The target is the flagellar export chaperone FliS from Kistimonas: MAYSMGSQNKPVAEGYGNTLRHRSMAANQGERLVLVYTTLVNQLMQAQGYMERHMWAAKGETVGRCLDIFTCLQSSLDHDRGGSIAGNLDELYRYCMLRLLQASRSNEPAIIAEIVHLVKTLKSAWDEIV

The starting antibody Fv, numbered sequentially along each chain, is: VH: QVQLQQSDAELVKPGASVKISCKASGYDFSVAIIHWVKQKPEQGLEWIGYIWELLGLIKYNEKFKGKATLTADKSSSTAYMQLNSLTSEDSAVYFCKMPSYPYWGQGTTLTVSS VL: DIVMTQSQKFMSTSLGNRVSVTCKASQNIGGYLAWFQQKPGQSPKTLIYSASSRYSGVPDRFTGSGSGTDFTLTINNVQSEDLAEYFCQQDYSHPYTFGGGTKLEIK

All structures and binding effects here are predictions from computer-generated interfaces, not measurements.

Does light-chain Y92W leave FliS bound more firmly than the incumbent, the best design so far, does? No, less firmly, by prediction. Neither ring at this CDR-L3 position makes a lasting target contact. Heavy-chain L57 gains contact with FliS A125 while heavy-chain L54 loses FliS L92, but these shifts do not clearly explain the drop. The starting design remains the incumbent.

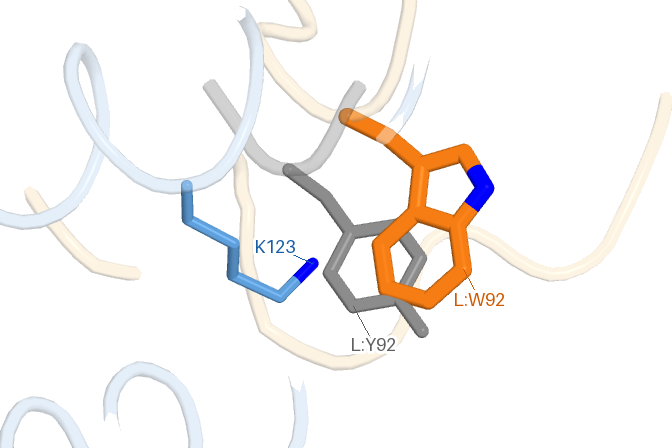
Light-chain Y92W is shown near FliS K123, with the old side chain gray, the new one orange and target residues blue. Dashes in these pictures mark polar contacts in a single prediction; the text follows the consensus of the predictions, so the two can differ.

Is predicted binding lower or higher after heavy-chain Y27L and light-chain S50R? Much lower. In the incumbent, Y27 in CDR-H1 hydrogen-bonds to and rests against FliS E114, while S50 in CDR-L2 touches FliS M45. Leucine cannot form that bond, and arginine brings bulk and positive charge. The candidate has no reliable bound structure, and the mutations' effects cannot be separated.

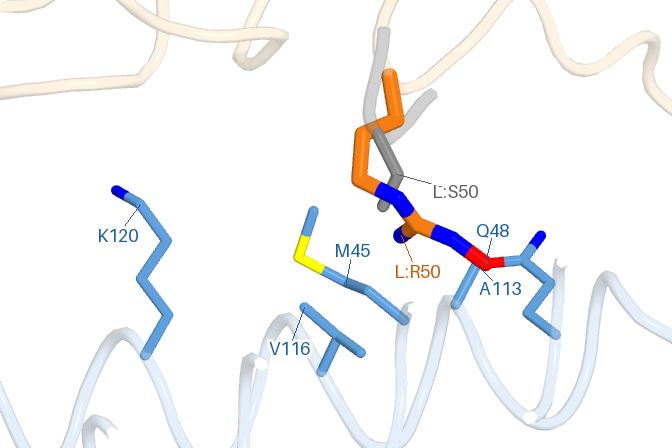
Light-chain S50R is shown with FliS M45, Q48, A113, V116 and K120.

Are heavy-chain L54Y and light-chain D91Y together predicted to strengthen or weaken binding? To weaken it greatly. L54 in CDR-H2 lies against FliS N88 and L92, with a backbone hydrogen bond to N88. D91 in CDR-L3 forms a salt bridge with FliS K120. Crowding at the first site or lost charge at the second could be responsible, but the candidate's placement is too uncertain to tell.

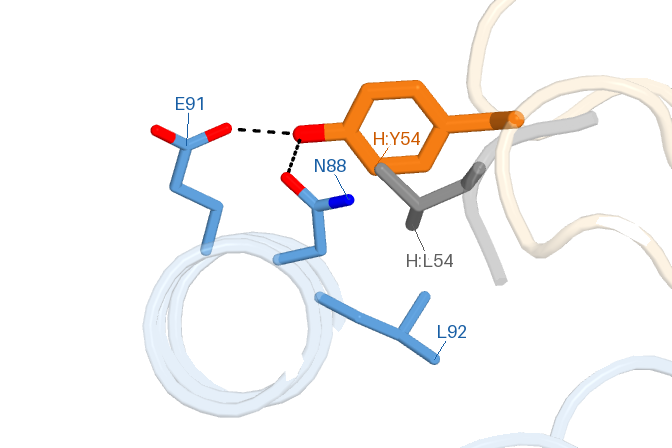
Heavy-chain L54Y is shown with FliS N88, E91 and L92.

Is the antibody expected to bind better with heavy-chain W52F and light-chain Y49L? No, far worse. W52 in CDR-H2 covers a largely hydrophobic patch of FliS L92, L118, T121 and L122, and framework Y49 leans on FliS Q48 and A113. Both replacements are smaller and may leave gaps, though no dependable complex emerges and neither can be blamed alone.

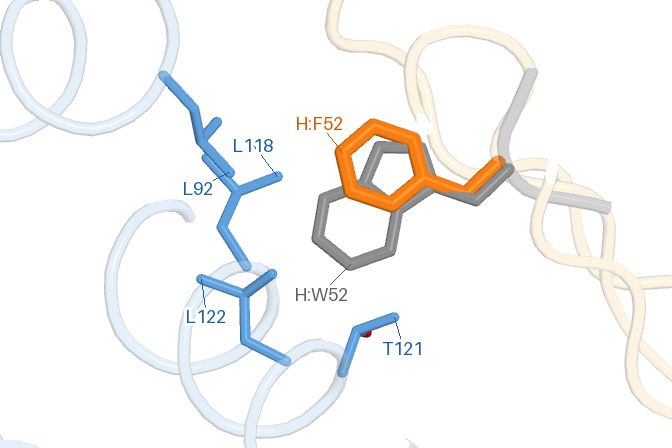
Heavy-chain W52F is shown with FliS L92, L118, T121 and L122.

Does light-chain S50Y improve predicted affinity? No, it drops. Tyrosine touches FliS M45 just as serine does, so the larger side chain finds no new partner. This position may prefer a small residue, although the contacts alone do not account for the loss.

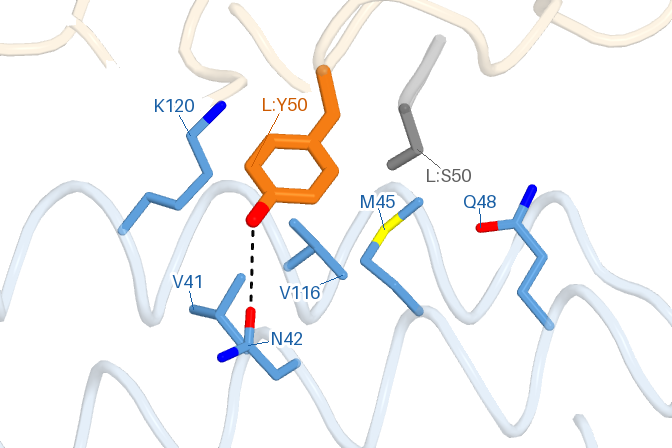
Light-chain S50Y is shown with FliS residues including M45, Q48 and K120.

Does heavy-chain I33V leave the target held more firmly in the model? No, about as firmly. Isoleucine in CDR-H1 reaches FliS L118 and T121, while the shorter valine keeps only T121. Heavy-chain V31 picks up L118, and heavy-chain Y50 gains a hydrogen bond to FliS S124, perhaps offsetting this and small losses elsewhere. I33 stays.

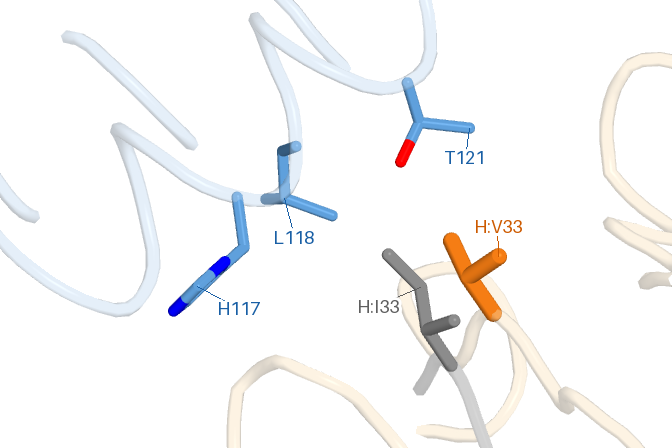
Heavy-chain I33V is shown with FliS H117, L118 and T121.

Is computed binding lower or higher after light-chain Y32F? Far lower. Y32 in CDR-L1 lies against FliS K120. Phenylalanine removes only the hydroxyl, yet the antibody no longer settles into a convincing position. A polar group may matter beside this lysine, although the tyrosine shows no hydrogen bond to it.

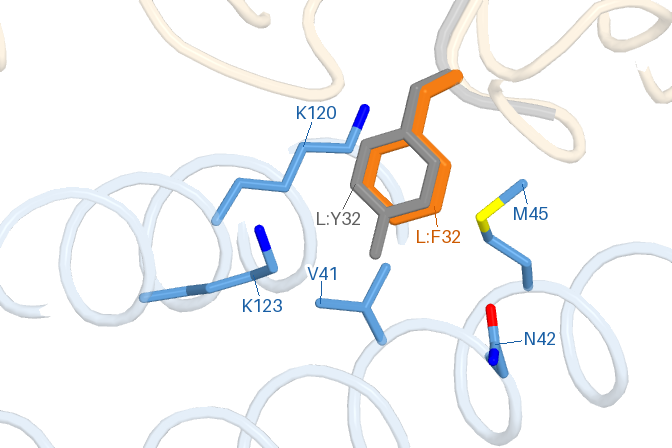
Light-chain Y32F is shown with FliS V41, N42, M45, K120 and K123.

Is light-chain Y32I predicted to strengthen or weaken binding? To weaken it sharply. Isoleucine replaces the ring that meets FliS K120 with a branched hydrocarbon, and again no trustworthy complex results. Together with phenylalanine, this suggests that a purely nonpolar side chain suits the site poorly.

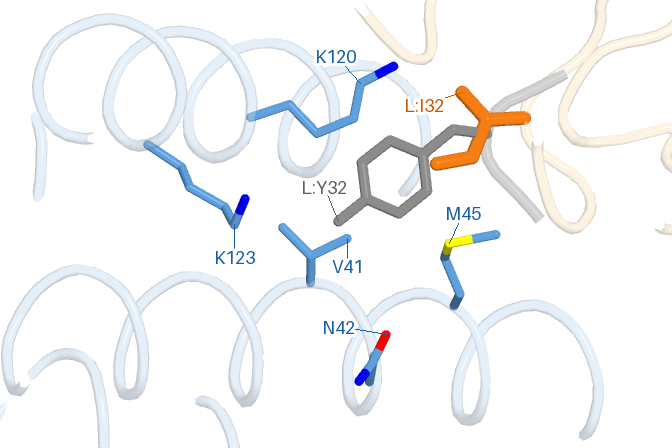
Light-chain Y32I is shown with FliS V41, N42, M45, K120 and K123.

Is the antibody expected to bind better with heavy-chain P99Y and Y101L? Yes, better. Both sit in CDR-H3. Y99 keeps proline's contact with FliS H117 and offers the histidine a broader, aromatic face. Neither residue at 101 steadily touches the target at this stage.

Elsewhere, heavy-chain Y27 and S30 gain hydrogen bonds to FliS Y95 and E91 respectively, and heavy-chain H35 reaches H117, while light-chain S50 leaves FliS M45. The changed loop may seat the antibody better, but the credit belongs to the pair. This candidate becomes the incumbent.

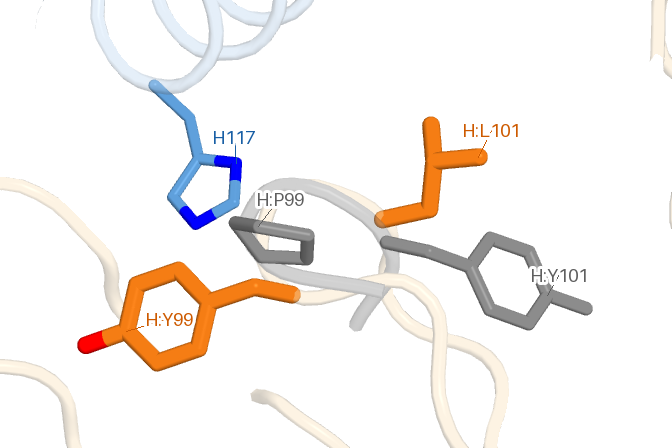
Heavy-chain P99Y and Y101L are shown with FliS H117.

Does heavy-chain Y27F improve predicted affinity? No, it holds about steady. Tyrosine's hydrogen bonds to FliS Y95 and E114 disappear, phenylalanine makes no lasting contact, and heavy-chain H35 slips off FliS H117. Those bonds apparently add little on balance, perhaps because water can satisfy the same groups. Y27 is retained.

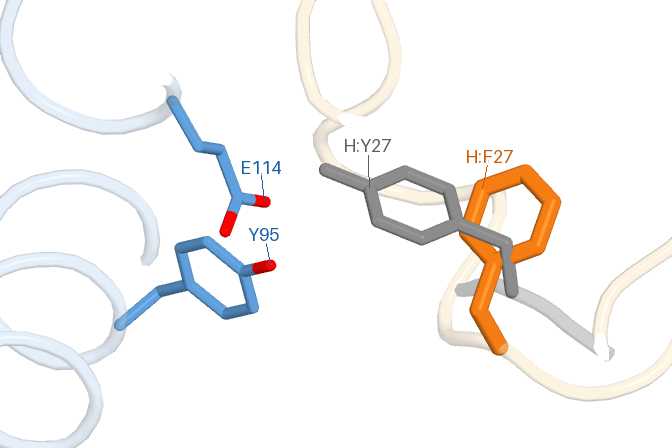
Heavy-chain Y27F is shown with FliS Y95 and E114.

Do heavy-chain Y27F and Y99L together leave FliS bound more firmly? No, the prediction is much less firmly, with no reliable bound arrangement. Since Y27F alone changes little, suspicion falls on Y99L, at least in this combination. Leucine probably cannot replace the flat ring against FliS H117.

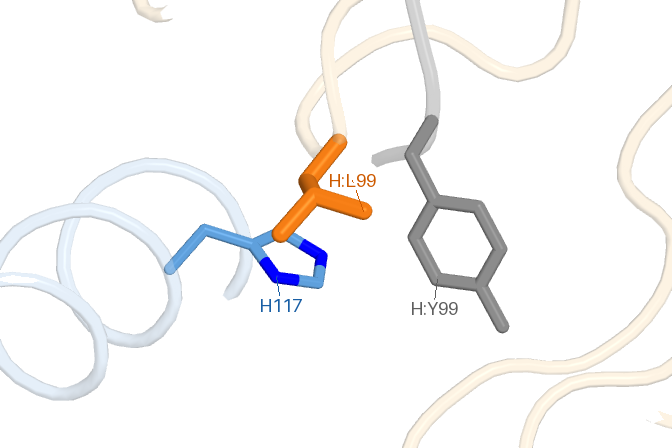
Heavy-chain Y99L is shown with FliS H117.

Is modelled binding lower or higher after light-chain Y49R? Lower. In the current incumbent, Y49 rests on FliS A110 and A113 and hydrogen-bonds to the A110 backbone. Arginine keeps only A113, suggesting that a flexible, charged chain fits this small nonpolar surface less well. Light-chain S53 gains a hydrogen bond to FliS Q48, but light-chain D91 loses its salt bridge to FliS K120, and heavy-chain H35 loses FliS H117.

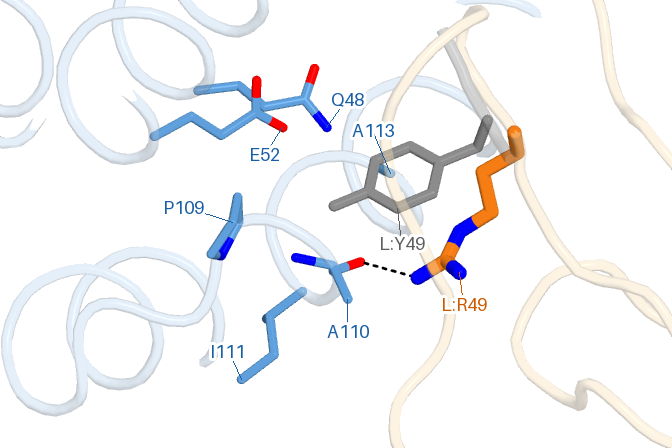
Light-chain Y49R is shown with FliS residues including Q48, E52, A110 and A113.

Is light-chain Y32D predicted to strengthen or weaken binding? To strengthen it. Tyrosine, now touching FliS M45 and K120, gives way to an aspartate that forms a salt bridge with K120. Charge pairing seems to outweigh the lost packing, including that of heavy-chain H35 on FliS H117. This fits the poor showing of phenylalanine and isoleucine, which offer lysine no polar partner. D32 joins the incumbent.

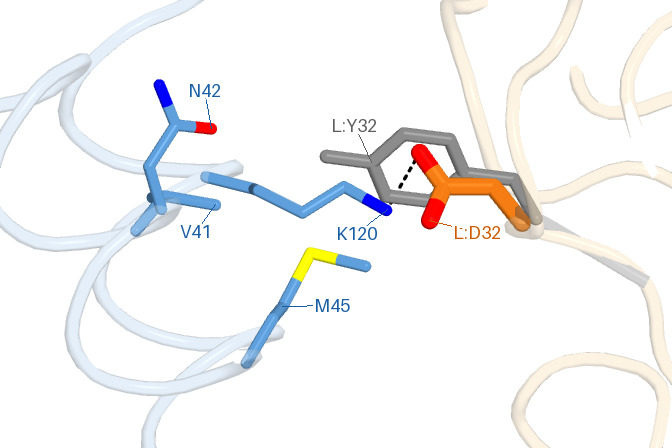
Light-chain Y32D is shown with FliS V41, N42, M45 and K120.

Is the antibody expected to bind better with heavy-chain Y99F? No, about the same. Phenylalanine lies against FliS H117 as tyrosine does. Set beside the leucine result, this suggests that the ring matters and the hydroxyl is dispensable. The incumbent keeps Y99.

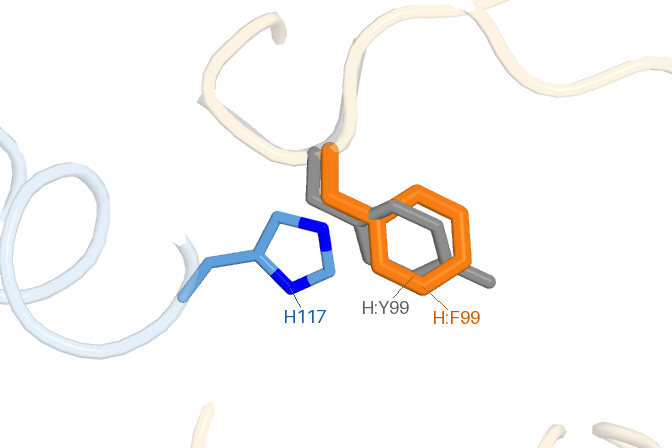
Heavy-chain Y99F is shown with FliS H117.

Does heavy-chain S100G improve predicted affinity? Yes, it improves. Serine in CDR-H3 rests against FliS E114, whereas glycine makes a backbone-to-backbone hydrogen bond with that residue. Removing the side chain probably lets the loop approach or bend more favorably against the helix. G100 is carried into the new incumbent.

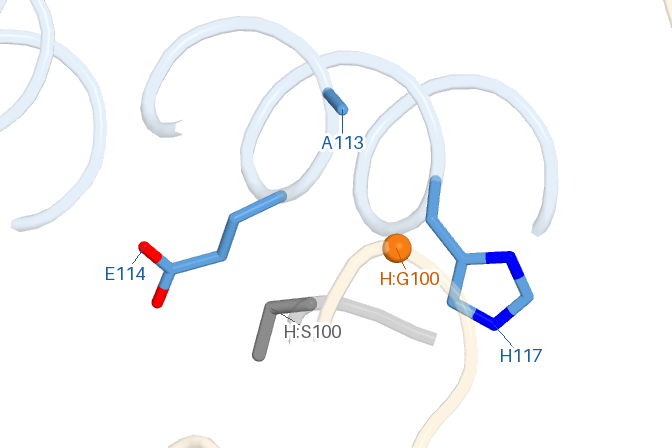
Heavy-chain S100G is shown with FliS A113, E114 and H117.

Does heavy-chain L57I leave the target held more firmly in the model? No, just about as firmly. Leucine in CDR-H2 contacts FliS N9 and V12, while isoleucine only grazes FliS A125. Giving up those contacts near the target's N-terminus costs little, so they appear to be peripheral. L57 stays.

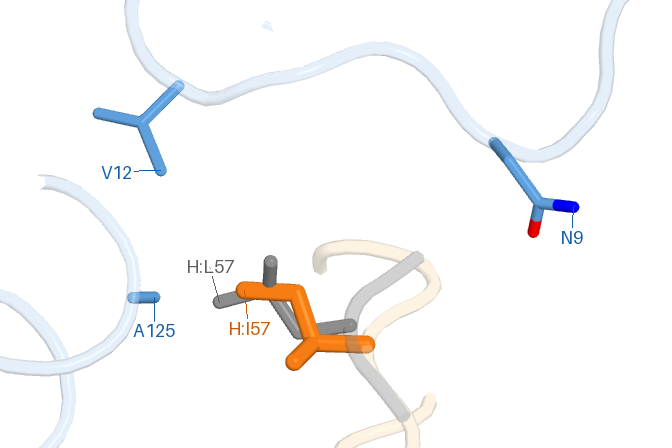
Heavy-chain L57I is shown with FliS N9, V12 and A125.

Is predicted binding lower or higher after heavy-chain I33V and L57F? Neither; it is essentially the same. Valine only brushes FliS L118, where isoleucine meets both L118 and T121, and phenylalanine trades FliS N9 and V12 for A125. Light-chain Y49 gains contact with FliS Q48, and light-chain H94 a hydrogen bond to FliS S124. Gains and losses may balance, and the incumbent is unchanged.

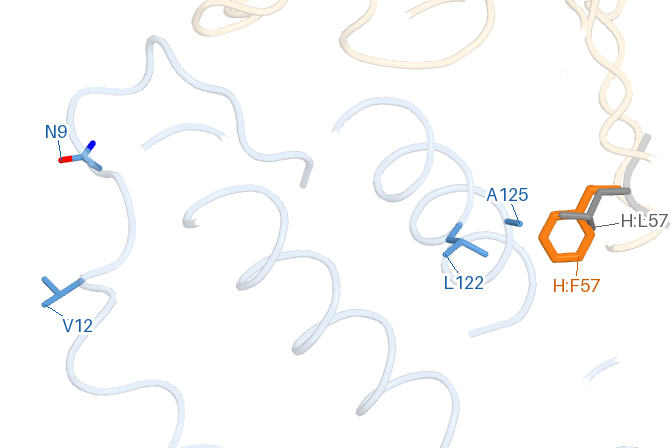
Heavy-chain L57F is shown with FliS N9, V12, L122 and A125.

The best design overall carries heavy-chain P99Y, S100G and Y101L with light-chain Y32D. It has a confidently modelled interface and is predicted to bind far better than the starting antibody: VH: QVQLQQSDAELVKPGASVKISCKASGYDFSVAIIHWVKQKPEQGLEWIGYIWELLGLIKYNEKFKGKATLTADKSSSTAYMQLNSLTSEDSAVYFCKMYGLPYWGQGTTLTVSS VL: DIVMTQSQKFMSTSLGNRVSVTCKASQNIGGDLAWFQQKPGQSPKTLIYSASSRYSGVPDRFTGSGSGTDFTLTINNVQSEDLAEYFCQQDYSHPYTFGGGTKLEIK

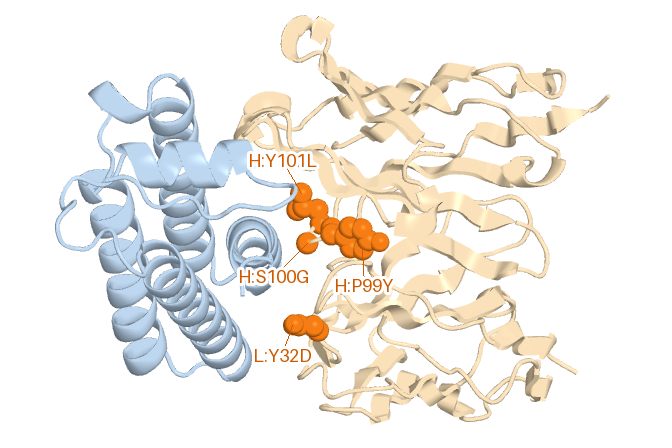
The final complex shows FliS in pale blue and the antibody in pale orange, with side chains that differ from the start as orange spheres.

The predictions favor a binder that combines hydrophobic cover, a close approach to the helix and complementary charge. Heavy-chain W52, I33, L54 and L55 cover the FliS surface around L89, L92, L118, T121 and L122, although W52 and L54 are changed only in paired mutations and L55 not at all. In CDR-H3, the preference is for an aromatic ring at 99 against FliS H117 and glycine at 100 against the FliS E114 backbone. The neighboring L101 also touches E114 in the final model. FliS K120 is best met by acidic residues, here light-chain D32 and D91, and FliS A110 and A113 by light-chain Y49.

Heavy-chain position 27 tolerates phenylalanine, 33 accepts valine, and 57 takes several hydrophobic side chains, all without predicted gain. The predictions argue against purely nonpolar residues at light-chain 32, arginine at light-chain 49, larger side chains at light-chain 50 and 92, and probably leucine at heavy-chain 99.